Student: The target is a serine hydrolase domain-containing protein from Euthyneura, possibly just one domain of it.

Its sequence: MAESKKLLKILCIHGYRQNAKSFSEKTGSFRKIMKKYADLVYITAPHRVPPGNLGSAAWTSKPSSENGEASENTGDVESSGKSLDERGWWFTREDDYFKSTDFSNISKGFDTSVEMIIKILEDKNSQGFDGIIGFSQGACLVSILCMMQQMENKNWFKFAILFSGFKSPSSNHDKYYNQKITLPSLHVYGDSDQIIVHERSEELMSVFDNPKTLRHPGGHFVPASAPHKKVYTDFLEEMIQYGTST

The starting minibinder, 67 residues long: MTLAELLASLTKRDRRQLKRIRERVGEEDVDEFLERKMKEKAQRIANGESESTEEFLWEVEAELFQQ

What is the site like?

Tutor: It is mostly loops, including those around target Arg17, Leu54 and His220, with helices contributing residues such as Lys26 and Trp59. Every structure and binding outcome here is a computational prediction, not a measurement.

Student: Each round is compared with the best design so far, the incumbent. How does the binder substitution Ala62→Ile alter the interaction?

Tutor: The predicted interaction is greatly diminished. Ala62, in helix 4, rests against target His220, and with isoleucine the binder cannot be placed reliably. The branched side chain may simply not fit.

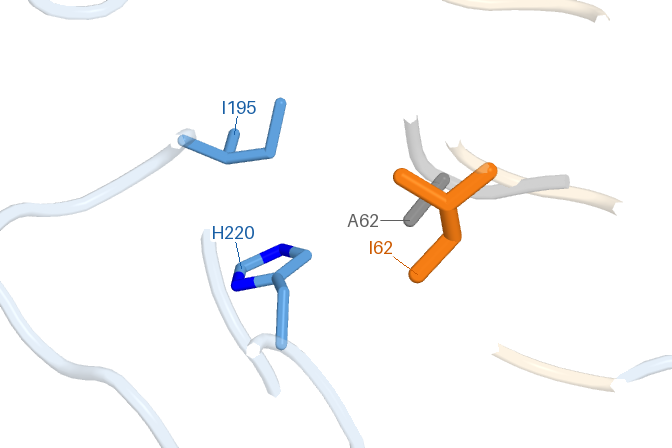
Ala62→Ile, with the old side chain gray, the new one orange, and target Ile195 and His220 blue. In every panel, a dashed line is a polar contact in that particular model; a bond that most other predictions lack is treated as absent in the text.

Student: Imagine a version differing only by Asp29→Met and Glu32→Ile. How would its affinity compare?

Tutor: Predicted affinity is roughly unchanged, so the incumbent stays. In helix 3, Met29 keeps the aspartate's contact with target Trp59 but cannot form its salt bridge to Lys62. Binder Glu32 only grazes target Trp59, and Ile32 finds no steady partner. That salt bridge seems dispensable.

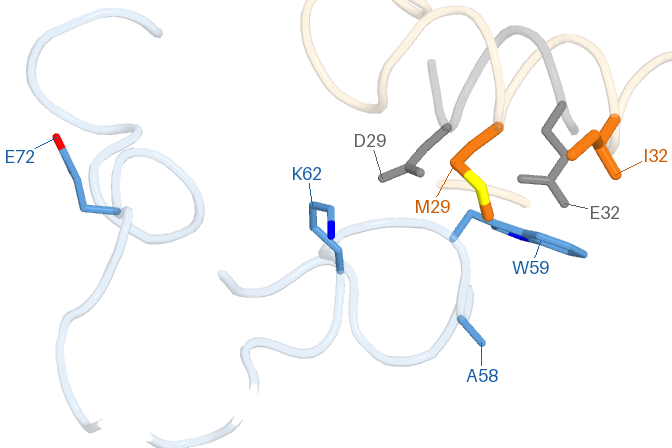
Asp29→Met and Glu32→Ile, with target Ala58, Trp59, Lys62 and Glu72.

Student: Is Glu54→Ile with Trp58→Tyr predicted to strengthen or weaken binding?

Tutor: Neither; predicted binding stays about the same, and the pair is dropped. Trp58, in helix 4, sits in a largely hydrophobic pocket of target Phe23, Lys26, Thr27, Phe135, Phe221 and Val222. The pose shifts, and the more polar tyrosine instead touches target Lys26 and hydrogen bonds to the backbone of Glu25. Binder position 54 goes from glancing contacts to no steady ones. New contacts elsewhere, such as binder Arg44 against target Ser192, may compensate.

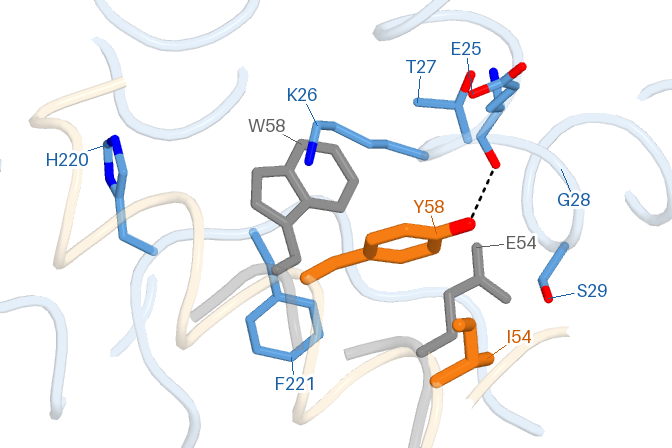
Trp58→Tyr and Glu54→Ile, with target Glu25 through Ser29, His220 and Phe221.

Student: Briefly: Arg16→Asn and binding?

Tutor: Essentially no predicted effect, so arginine stays. Neither side chain at this helix 2 position makes lasting contact with the target.

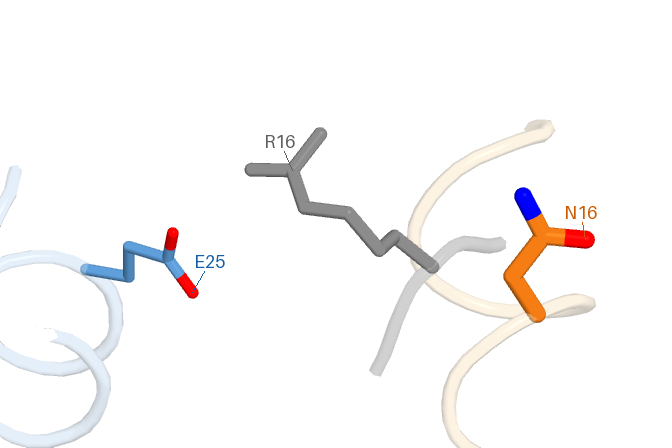
Arg16→Asn, with target Glu25.

Student: Assuming the Trp58→Phe variant were built, would it beat the incumbent?

Tutor: Most likely, yes, by a large predicted margin, and it becomes the incumbent. Phenylalanine keeps the tryptophan's pocket contacts except target Thr27. Meanwhile, binder Glu54 gains packing against target Lys26 and a hydrogen bond to the backbone of Gly28, and binder Arg24 bonds to the backbone of target Pro51. A smaller, wholly nonpolar ring may fit the pocket better and let its neighbors settle closer.

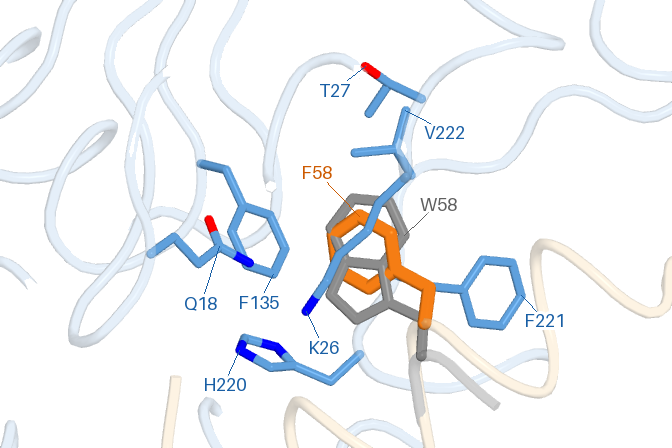
Trp58→Phe, with target residues including Lys26, Thr27, Phe135, Phe221 and Val222.

Student: How do Glu54→Gly and Ala62→Leu together alter the interaction?

Tutor: The modelled interaction is greatly diminished, and no dependable complex emerges. Glycine removes the side chain that hydrogen bonds to target Gly28 and Ser29, and tends to loosen helices. Leucine adds bulk beside target His220, as isoleucine does. Either substitution could be responsible.

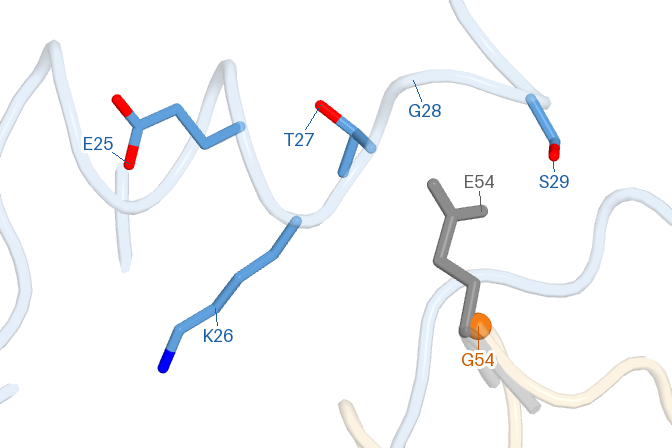
Glu54→Gly laid onto the earlier design's pose, with target Glu25 through Ser29.

Student: Imagine the incumbent with Glu51→Val and Phe65→Tyr. How would its affinity compare?

Tutor: Predicted affinity is higher, and both are carried forward. In the binder's loop, valine gives up a faint contact with target Phe221. In helix 4, Tyr65 still lies against target Arg17 and Leu54, though no longer Glu86. Elsewhere, binder Arg24 and Asp29 gain hydrogen bonds to the backbones of target Gly52 and Ser56, respectively, while some packing is lost. The benefit may be indirect, and neither substitution can be credited alone.

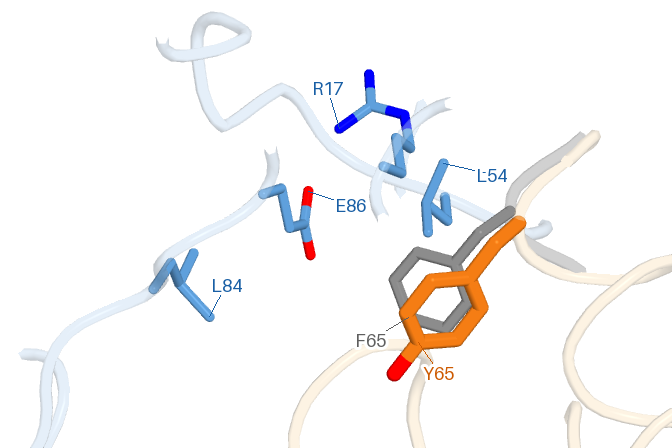
Phe65→Tyr, with target Arg17, Leu54, Leu84 and Glu86.

Student: Is Leu6→Phe with Glu49→Ile predicted to strengthen or weaken binding?

Tutor: It is predicted to strengthen it, and both join the incumbent. Position 6, in helix 1, has no steady target contact either way, and loop residue 49 touches target Pro217 before and after. Binder Phe33 and Arg36 now meet target Trp59. Nonpolar isoleucine may suit the proline ring better than glutamate does, but this round cannot separate the substitutions.

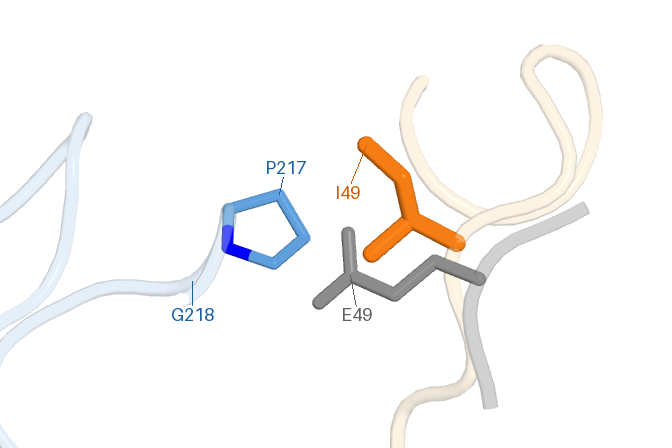
Glu49→Ile, with target Pro217 and Gly218.

Student: Briefly: Asp29→Asn plus Glu54→Gln, and binding?

Tutor: They are predicted to impair it. Each turns an acid into a neutral amide. Asn29 keeps target Trp59 but loses the hydrogen bond to the backbone of Ser56. Gln54 still bonds to target Ser29 but loses Gly28 and Lys26. Carboxylates may be better partners for these backbone groups, though each position's share is unclear.

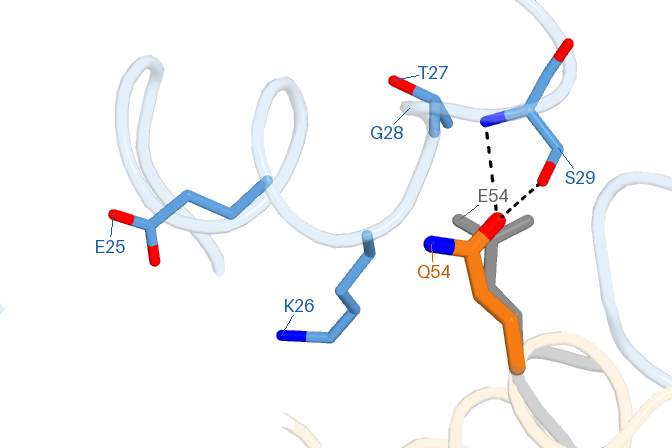
Glu54→Gln, with target Glu25 through Ser29.

Student: If the Gln67→Leu variant were built, would it beat the incumbent?

Tutor: Probably not; it is predicted to fall far short. Gln67, at the binder's C-terminus, touches target Tyr16 and hydrogen bonds to Gln18 and Lys26. Leucine rests against target Gln18 and Phe135, and its backbone still bonds to Ser136, but its side chain cannot hydrogen bond. Packing apparently cannot replace those polar links.

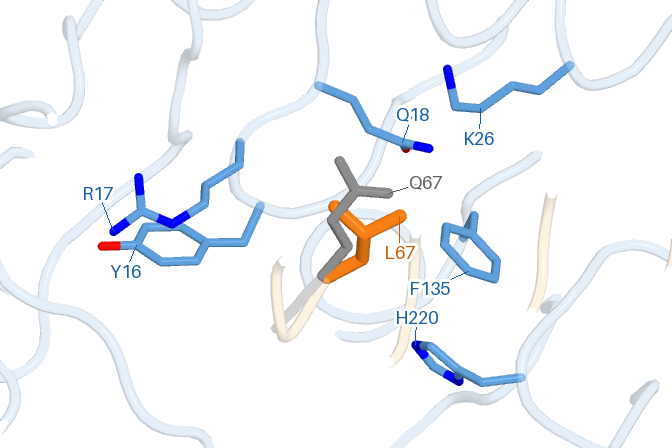
Gln67→Leu, with target residues including Tyr16, Gln18, Lys26 and Phe135.

Student: How does Phe58→Asp alter the interaction?

Tutor: The computed interaction is sharply diminished, leaving no trustworthy placement. The ring that fills the space among target Phe23, Phe135, Phe221 and Val222 is gone, and burying a short, charged side chain there is probably costly.

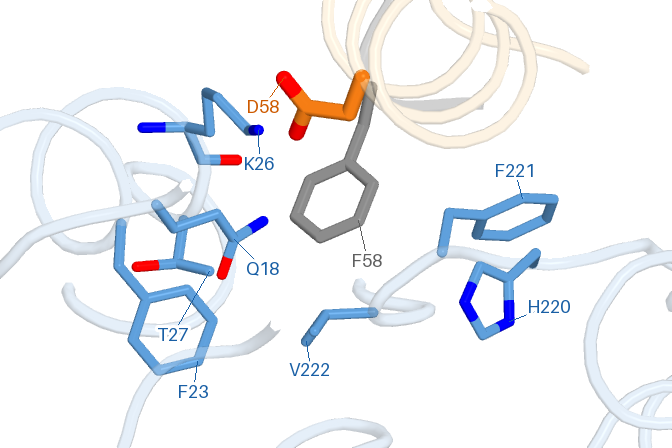
Phe58→Asp laid onto the earlier design's pose, with target residues including Phe23, Phe221 and Val222.

Student: Imagine changing only Glu59→Ser. How would affinity compare?

Tutor: Expected affinity is much lower. Binder Glu59, in helix 4, lies along target Gly219 and Phe221, whereas serine merely brushes His220 and Phe221. Since the glutamate shows no salt bridge, its reach may matter more than its charge.

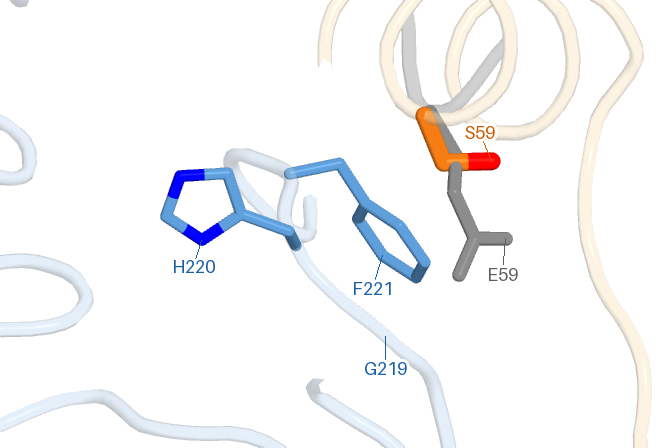
Glu59→Ser, with target Gly219, His220 and Phe221.

Student: Is Arg24→Ala predicted to strengthen or weaken binding?

Tutor: It is predicted to weaken it greatly. From helix 2, Arg24 forms a salt bridge with target Glu86, hydrogen bonds to the backbones of Pro51 and Gly52, and leans on Pro51 and Leu54. Alanine just grazes target Val77. Those interactions apparently outweigh any repulsion from the target's nearby Arg17.

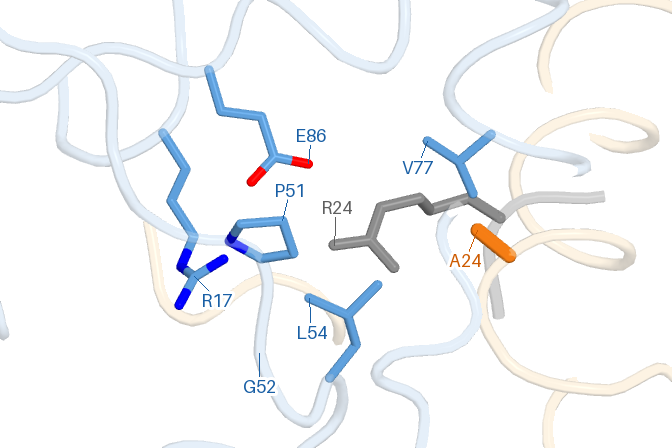
Arg24→Ala, with target Arg17, Pro51, Gly52, Leu54, Val77 and Glu86.

Student: Briefly: Arg24→Tyr and binding?

Tutor: It severely impairs predicted binding, and the binder's position becomes uncertain. Tyrosine is large but cannot form arginine's salt bridge with target Glu86, which suggests that bulk alone is not enough.

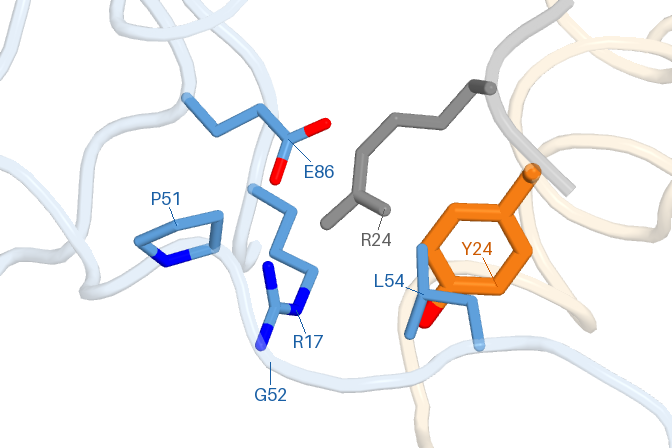
Arg24→Tyr laid onto the earlier design's pose, with target Arg17, Pro51, Gly52, Leu54 and Glu86.

Student: Would a variant built with Ile49→Glu and Glu54→Asp beat the incumbent?

Tutor: Probably not; it is expected to fall short. The restored Glu49 still touches target Pro217. Asp54, like glutamine, keeps the bonds to target Ser29 but loses Gly28 and Lys26, and binder Arg24 loses its hydrogen bonds to the target backbone. Position 54 may need length as well as charge, though the reversion could also contribute.

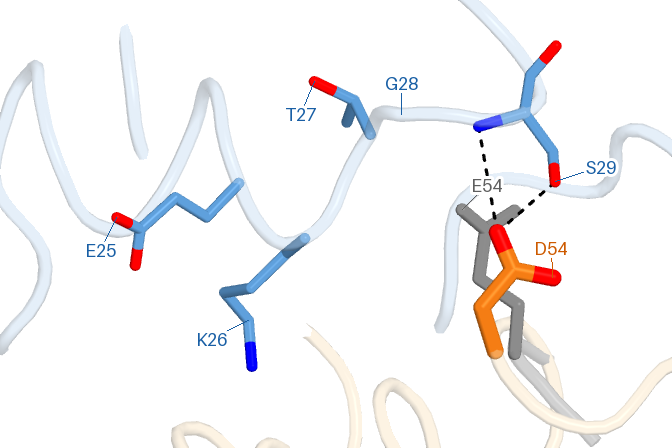
Glu54→Asp, with target Glu25 through Ser29.

Student: How do Glu59→Arg and Tyr65→Asn alter the interaction?

Tutor: The predicted interaction is greatly diminished, with no convincing bound arrangement. Arginine reverses the charge and adds bulk beside target Gly219 and Phe221, while asparagine removes the ring lying against Arg17 and Leu54. Either or both could explain it.

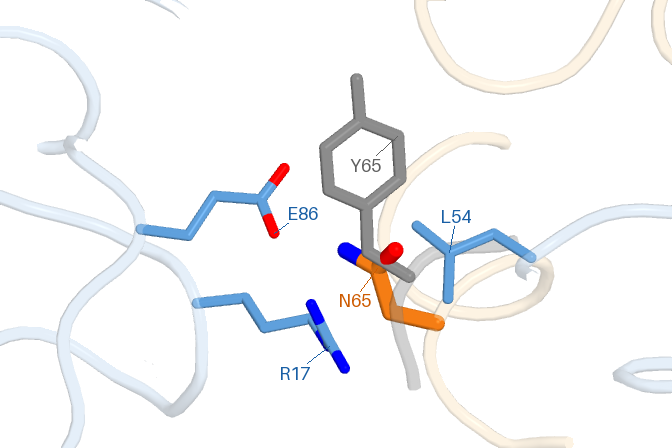
Tyr65→Asn laid onto the earlier design's pose, with target Arg17, Leu54 and Glu86.

Student: Imagine a version differing only by Glu55→Ile. How would its affinity compare?

Tutor: Predicted affinity is far lower, and the binder has no reliable placement. Glu55, in helix 4, lies against target Phe221 and hydrogen bonds to the backbone of Ala224. Isoleucine cannot make that bond, which may be an important anchor.

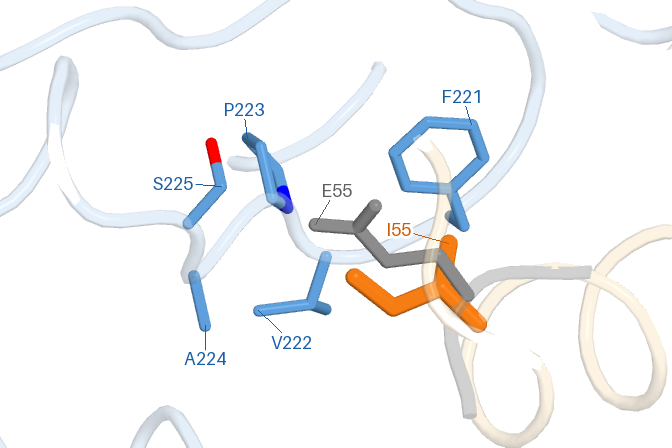
Glu55→Ile laid onto the earlier design's pose, with target Phe221 through Ser225.

Student: Is Phe58→Trp with Tyr65→Leu predicted to strengthen or weaken binding?

Tutor: It is predicted to weaken it greatly. Tryptophan occupies the pocket again, touching target Thr27 instead of His220, while leucine scarcely reaches the tyrosine's partners, Arg17 and Leu54. The Trp58→Phe round suggests the reversion is costly, so leucine's own effect remains uncertain.

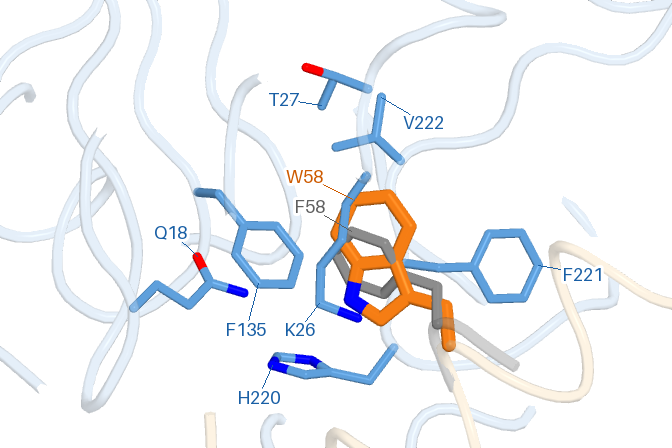
Phe58→Trp, with target residues including Thr27, Phe135, His220 and Phe221.

Student: Which design comes out best overall?

Tutor: The one carrying Leu6→Phe, Glu49→Ile, Glu51→Val, Trp58→Phe and Phe65→Tyr. It is predicted to bind far better than the start, with a confidently modelled interface.

Its sequence: MTLAEFLASLTKRDRRQLKRIRERVGEEDVDEFLERKMKEKAQRIANGISVSTEEFLFEVEAELYQQ

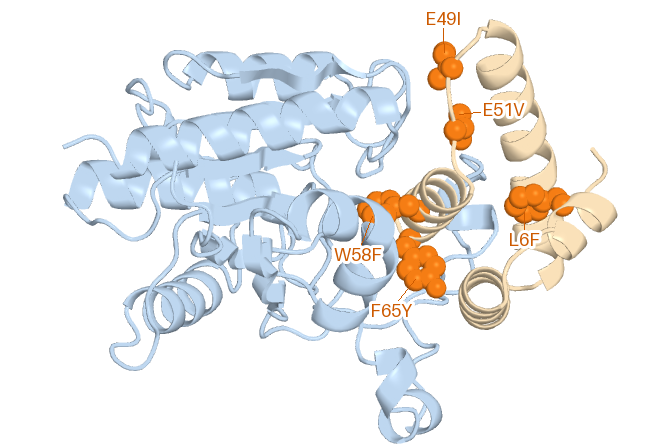
The final complex, with the target pale blue, the binder pale orange, and side chains that differ from the start as orange spheres.

Student: So what does this target want from a binder?

Tutor: The predictions favor a closely fitted helix 4. That means phenylalanine at 58 for the hydrophobic pocket, a small alanine at 62 against target His220, and glutamates at 55 and 59 along target Phe221. Beyond that helix, they favor Arg24 for target Glu86 and the nearby backbone, and Gln67 for target Gln18 and Lys26. Binder Glu54, Asp29, Ile49 and an aromatic ring at 65 also look useful, though that evidence comes only from paired substitutions.

The predictions argue against bulk at 62, an acid or the larger tryptophan at 58, a short side chain at 59, and trading the polar anchors at 24, 55 and 67 for hydrophobic residues.